# Nanobody edits against a Planctomycetota four helix bundle protein

The target is a four helix bundle protein from Planctomycetota.

Target sequence: MGRIKGDLRERSFQFAVAIVKLVDGFPHGTKGWTIGKQVLRSGTAVGANIFEADHSMTDADFAHECSIARKEASETQYWLQLCCETGLASSDCTSTLIDEASELTRILGAIVRTTQEYIARKNE

Starting nanobody, numbered sequentially along the chain: QVQLVESGGGLVQAGGSLRLSCTASGYTGGIDMMAWYRQAPGKERELVAAIIIEYAIFYADSVKGRFTISRDNTKNTVSLQMDSLKPEDTAVYYCNALKHTPGSDETKDFWGQGTQVTVSS

Backbone model:
């Protein structure tokens, strides 16, 4: 059932790894624990939803799972910007991850939009 | 603005193989899908296979397991490897590209001239 081709699975997995490493450096305390939990959840969910999309049973399920992955990548941009603005992470480290989250959001958005167009054409 | 050139069609015996190729030229940035369609005489054009970005692949049920689509994004080339060909695969095969316009939701179609595939029994 492997619907995902190329390096997207590996790329999103490495993004998740980088998020885990980033949060590992957060200070102990309410700010670090609370924001860290949020960015861990959203950042690791991107690749998890891409993995589920790769195993989807229908074209519509594929688009749906990719849409979830896109939303998680977009949310991760927000949390990473918050981490940078609050000093939980250095701007150098977070800018690279923000750029990657933005790129993953763009890629997944294109996949969702274009898969929906493919589905429409298939049913014509 | 985008030009698609197909190649690789021809005459082949049933059970044989052909490889179609299509190269996009011109303003090729933003091509989100490349696909193969086919049209037999007196029939409607049908979608055969598609590749989205470089990451997602789809096939018509009638060709699954026999046809393989691949894309080289560095050359904007899409290929269709057609194995175990049957007489019912006889058609004109068309390359199609969907291009997304940056800064808008607008999508634009481009079509090649078609290449004839004939499978004799």
């Amino acid at each position: 059932m492997g619907r995902i081709k190329g390096d997207l699975r590996e790329r999103s997995f490495q993004f998740a790894v980088a998020i885990v490493k980033l949060v590992d450096g957060f200070p102990h305390g309410t700010k670090g624990w609370t924001i860290g939990k949020q960015v861990l959840r959203s950042g690791t969910a991107v690749g998890a939803n891409i993995f589920e999309a790769d195993h989807s049973m229908t074209d519509a399920d594929f688009a749906h799972e990719c849409s979830i992955a896109r939303k998680e990548a977009s949310e991760t941009q927000y949390w990473l910007q918050l981490c940078c603005e609050t000093g939980l992470a250095s701007s150098d480290c977070t800018s690279t991850l923000i750029d990657e989250a933005s790129e993953l959001t763009r890629i997944l958005g294109a996949i969702v939009r274009t898969t929906q167009e493919y589905i429409a054409r298939k049913n014509e | 603005q985008v030009q698609l050139v197909e190649s690789g069609g021809g005459l082949v015996q049933a059970g044989g193989s052909l490889r179609l190729s299509c190269t996009a030229s011109g303003y090729t940035g933003g091509i989100d899908m490349m696909a193969w369609y086919r049209q037999a005489p007196g029939k409607e054009r049908e979608l055969v296979a598609a590749i989205i970005i470089e990451y997602a692949i789809f096939y018509a049920d009638s060709v699954k397991g026999r046809f393989t689509i691949s894309r080289d994004n560095t050359k904007n080339t899409v290929s269709l490897q057609m194995d175990s060909l049957k007489p019912e695969d006889t058609a004109v095969y068309y390359c199609n590209a969907l291009k997304h316009t940056p800064g808008s939701d607008e999508t634009k179609d481009f079509w090649g001239q078609g290449t004839q595939v004939t499978v004799s029994s």

Every structure and binding outcome here comes from prediction, not measurement.

## Round 1: Glu54 to Val, Tyr55 to Met

Changing the starting nanobody's Glu54 to Val and Tyr55 to Met is expected to reduce affinity sharply. Glu54 only grazes the target, but Tyr55 lies against target Gly6, Leu8, Ile107 and Ile111 and hydrogen-bonds to Asp7. Losing that ring is the likelier cause, though the variant has no reliable pose.

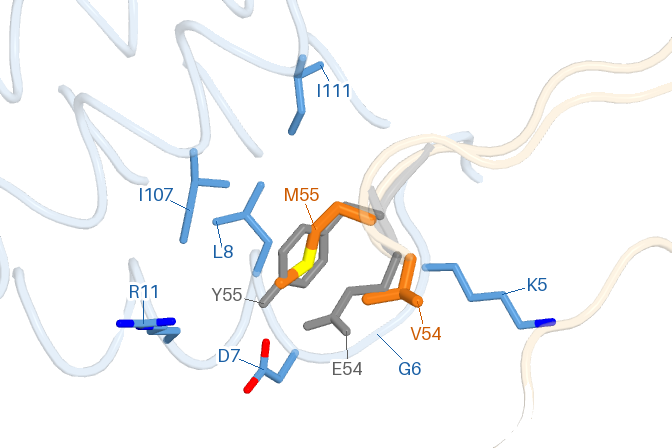
Glu54 to Val and Tyr55 to Met near target Leu8, Ile107 and Ile111, with old side chains gray, new ones orange and target residues blue. These views use one predicted model apiece and draw its polar contacts as dashes; the text goes by what most predictions agree on, which may be fewer bonds.

## Round 2: Leu98 to Gln

Leu98 to Gln underperforms in silico. This CDR3 leucine rests against target Glu117 and Arg121, while the glutamine variant cannot be placed confidently. The hydrocarbon stems of those charged residues may prefer a nonpolar neighbor.

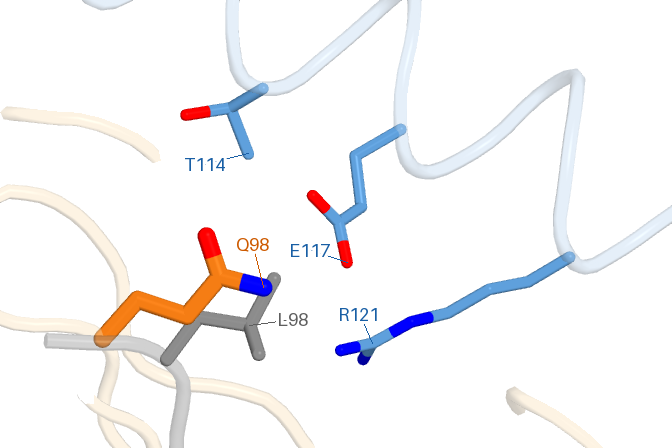
Leu98 to Gln beside target Thr114, Glu117 and Arg121.

## Round 3: Met33 to Tyr

The predicted effect of Met33 to Tyr is negative. Met33, in CDR1, meets target Thr114 and Tyr118. A rigid ring may fit there less easily than flexible methionine, but no dependable pose shows this.

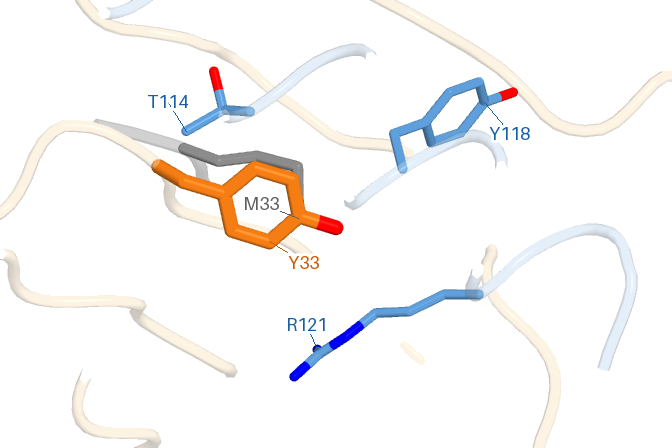
Met33 to Tyr near target Thr114 and Tyr118.

## Round 4: Phe58 to Met, Leu98 to Phe

Together, Phe58 to Met and Leu98 to Phe are expected to enhance affinity greatly, and both enter the baseline. Met58, in CDR2, keeps contact with target Phe62 and Tyr118 but gives up Asp59 and Thr115. Phe98 offers target Glu117 and Arg121 a broader nonpolar face. Binder Leu47 also reaches target Arg121, and binder Ile52 reaches target Tyr118. The fit along this helix may be closer, though neither edit can be credited alone.

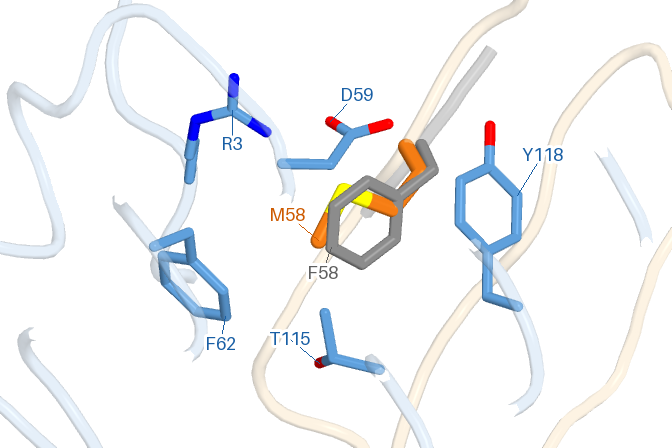
Phe58 to Met among target Asp59, Phe62, Thr115 and Tyr118.

## Round 5: Met33 to Gln, Phe98 to Tyr

With Met33 to Gln and Phe98 to Tyr, the design is expected to be a much weaker binder. Met33 touches target Tyr118, and Phe98 covers target Glu117 and Arg121. Both replacements add polar groups that may be costly to bury, but their shares are unknown and the pose is uncertain.

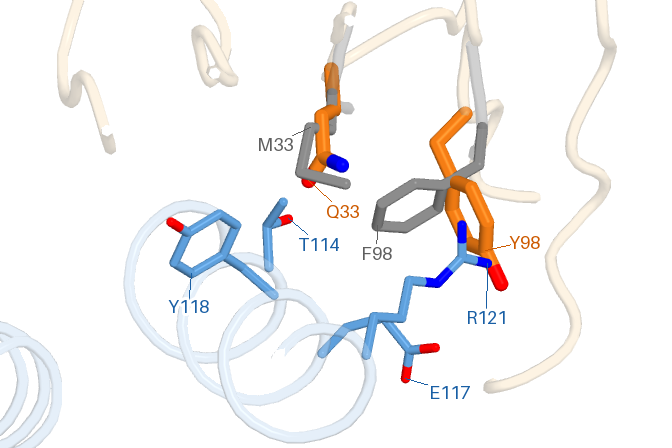
Met33 to Gln and Phe98 to Tyr, overlaid on the baseline pose near target Tyr118 and Arg121.

## Round 6: Asp109 to Arg

Asp109 to Arg is expected to hurt badly. The CDR3 aspartate forms a salt bridge with target Arg121. Reversing its charge probably turns attraction into repulsion, and no convincing complex emerges.

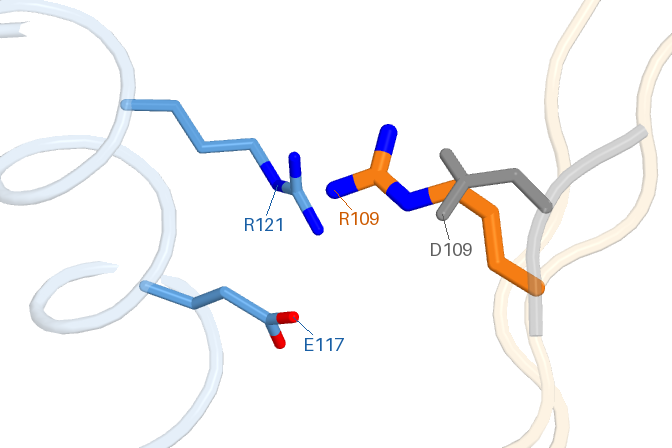
Asp109 to Arg beside target Glu117 and Arg121.

## Round 7: Ile57 to Val

Ile57 to Val outperforms in silico and joins the baseline. This CDR2 residue keeps its backbone hydrogen bond with Arg3 and its contact with Lys5, both in the target's N-terminal loop, and now also nestles against Arg3. Trimming a carbon may ease the fit, although the added contact need not be the cause.

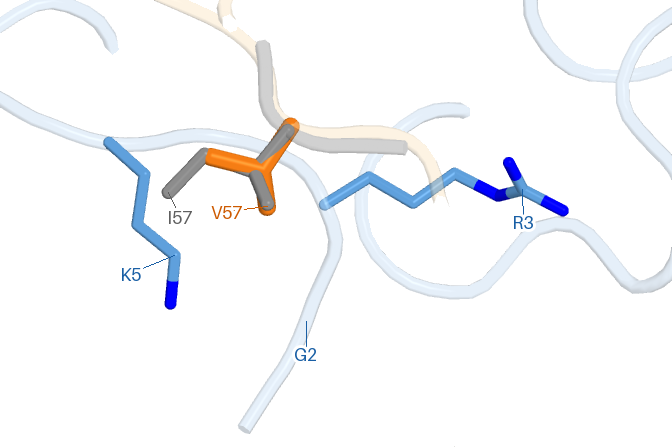
Ile57 to Val alongside target Gly2, Arg3 and Lys5.

## Round 8: Tyr55 to Phe, Val57 to Phe

Pairing Tyr55 to Phe with Val57 to Phe has a strongly negative predicted effect. In the baseline, these positions hold target Lys5 and Arg3, respectively, through backbone hydrogen bonds. The lost hydroxyl at 55 or added bulk at 57 could upset that arrangement, but the variant lacks a trustworthy pose.

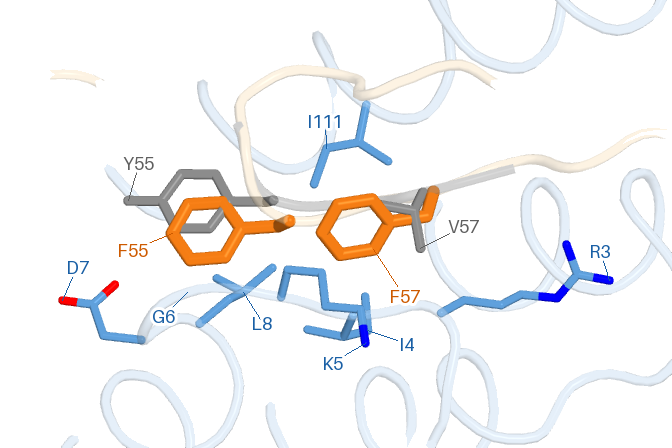
Tyr55 to Phe and Val57 to Phe, overlaid on the baseline pose near target Arg3, Lys5 and Leu8.

## Round 9: Val57 to Glu

The predicted effect of Val57 to Glu is neutral, so valine stays. Glutamate retains the backbone bond to target Arg3 and the Lys5 contact. Packing against Arg3 disappears, as does binder Met33's contact with target Thr114. Those contacts may be dispensable, or the nearby positive charges may compensate.

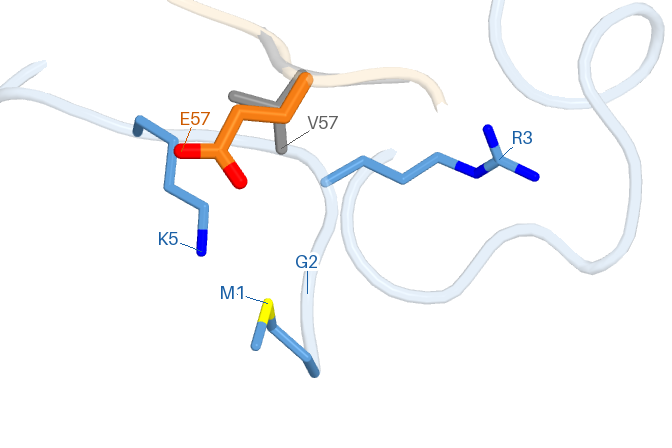
Val57 to Glu near target Arg3 and Lys5.

## Round 10: Asp109 to Pro

Asp109 to Pro is expected to reduce affinity greatly. Proline cannot form the salt bridge to target Arg121 and also constrains the backbone. Either could explain why the variant finds no reliable placement.

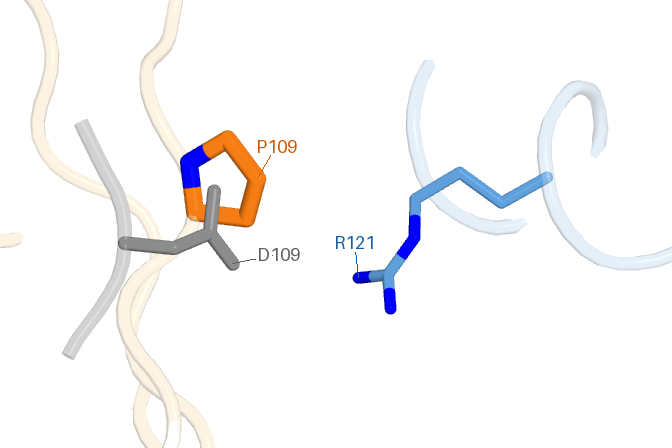
Asp109 to Pro beside target Arg121.

## Round 11: Val57 to Asp, Asn96 to Glu

Val57 to Asp with Asn96 to Glu underperforms heavily in silico. Val57 lines the target's N-terminal loop, while binder Asn96 only brushes target Arg121. The variant's pose is unresolved. Since position 57 tolerates glutamate, Glu96 is suspect, but the shorter aspartate at 57 may behave differently.

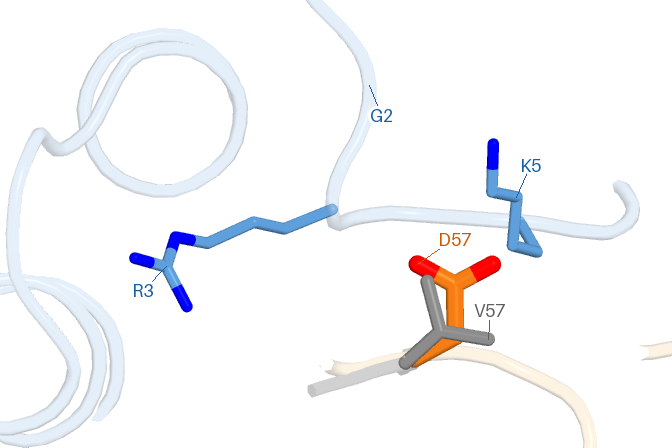
Val57 to Asp near target Gly2, Arg3 and Lys5.

## Round 12: Val57 to Trp

Val57 to Trp is expected to give a far weaker binder. Tryptophan still touches target Lys5 but loses the backbone bond to Arg3. Binder Met33 and Ala50 leave target Tyr118, while CDR2 gains contacts with target Arg11, Ile107 and Ile111. The large ring appears to shift the nanobody, and the new contacts do not compensate.

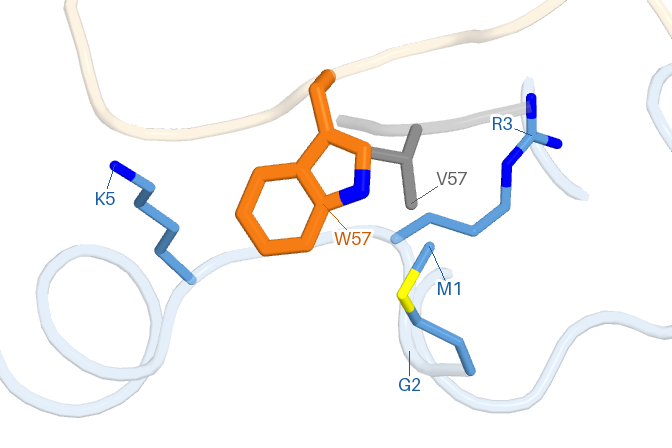
Val57 to Trp beside target Arg3 and Lys5.

## Round 13: Ile52 to Thr, His100 to Glu

Combining Ile52 to Thr and His100 to Glu is expected to hurt severely. Ile52 sits against target Thr114, Thr115 and Tyr118, and His100 against target Arg113 and Thr114. No credible pose results. Lost packing surface at either position may outweigh any attraction between the glutamate and target Arg113.

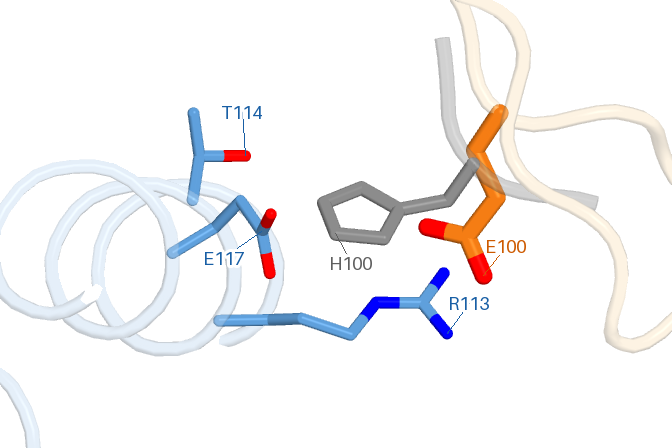
His100 to Glu, overlaid on the baseline pose near target Arg113, Thr114 and Glu117.

## Round 14: Ile53 to Leu, Phe98 to Leu

Ile53 to Leu with Phe98 to Leu underperforms by a wide margin in silico. Position 53, in CDR2, trades target Ala110, Ile111 and Thr114 for Ile107. Where Phe98 covers target Thr114, Glu117 and Arg121, leucine only skims the last two. Binder Met33, Ala50 and Ile52 all lose target Tyr118, suggesting a shifted interface that either edit could cause.

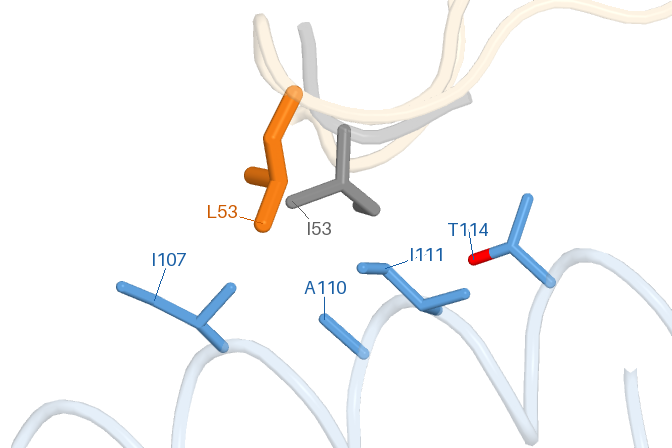
Ile53 to Leu near target Ile107, Ala110, Ile111 and Thr114.

## Round 15: Ile53 to Leu, Ser104 to Thr

Ile53 to Leu with Ser104 to Thr is expected to help, and both enter the baseline. Leu53 stays on target Ala110 and Ile111, and Thr104 in CDR3 grazes target Arg113, where serine has no steady contact. With binder Ile52 losing target Tyr118, the contacts do not explain the gain. The result does point to removal of Phe98 as the likelier problem in round 14.

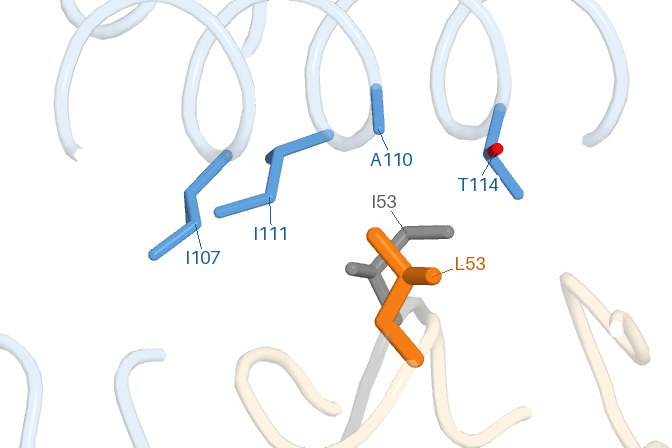
Ile53 to Leu beside target Ala110 and Ile111.

## Round 16: Asp32 to Tyr

For Asp32 to Tyr, the predicted effect is strongly negative. This CDR1 aspartate has only marginal contact with target Thr114, too little to explain the result, and the variant has no dependable pose. Asp32 pairs with target Arg113 in the starting design, so charge may matter, as may tyrosine's bulk.

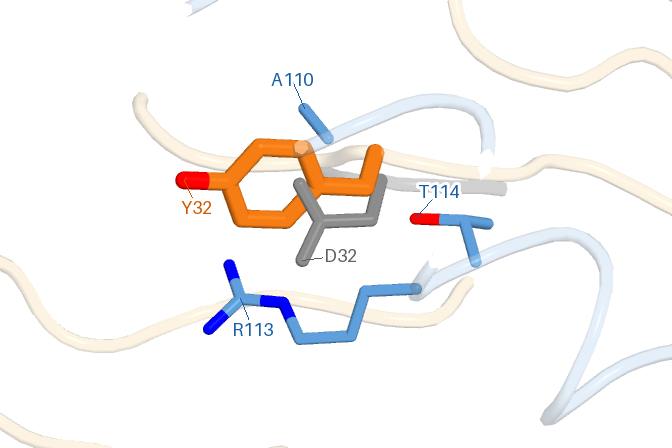
Asp32 to Tyr, overlaid on the baseline pose near target Arg113 and Thr114.

## Round 17: Glu54 to Asp, Asp109 to Glu

Glu54 to Asp plus Asp109 to Glu is expected to reduce affinity steeply. Position 54 goes from sitting near the like charge of target Asp7 to brushing Lys5 and Gly6. Glu109 keeps the bridge to target Arg121, and binder Asp32 gains one with target Arg113. However, binder Met33 and Ala50 lose target Tyr118, and framework Leu47 loses target Lys122. Altered side-chain lengths may preserve charge pairing at the expense of packing.

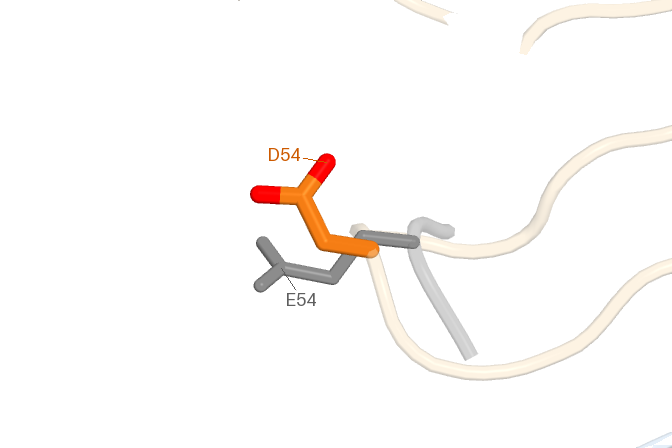
Glu54 to Asp, with no target residue close enough to draw.

## What the predictions favor

The best design is the round 15 baseline, which far outperforms the start in silico. It carries Ile53 to Leu, Ile57 to Val, Phe58 to Met, Leu98 to Phe and Ser104 to Thr.

Final nanobody: QVQLVESGGGLVQAGGSLRLSCTASGYTGGIDMMAWYRQAPGKERELVAAIILEYAVMYADSVKGRFTISRDNTKNTVSLQMDSLKPEDTAVYYCNAFKHTPGTDETKDFWGQGTQVTVSS

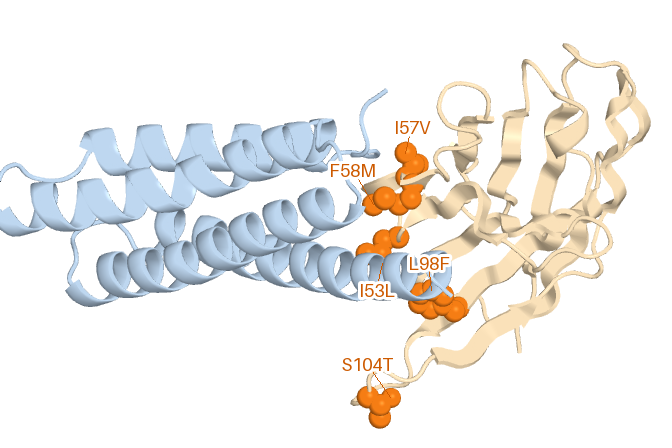
The final complex, with the target pale blue, the binder pale orange and changed side chains as orange spheres.

The predictions favor nonpolar coverage of the target's C-terminal helix. Binder Met33, Leu47, Ala50 and Met58 surround target Tyr118, Ile52 and Leu53 cover the target from Ala110 to Thr115, and Phe98 lies across target Glu117 and Arg121. Binder Asp109 supplies the negative charge for Arg121.

At the target's N-terminal loop, they favor backbone hydrogen bonds from binder positions 55 and 57, with tyrosine at 55 and valine or glutamate at 57.

They disfavor tryptophan at binder position 57, tyrosine at 32 or 33, glutamine at 98, and removing the acid at 109. Variants that gain contacts elsewhere while pulling binder Met33 and Ala50 off target Tyr118 consistently underperform in silico.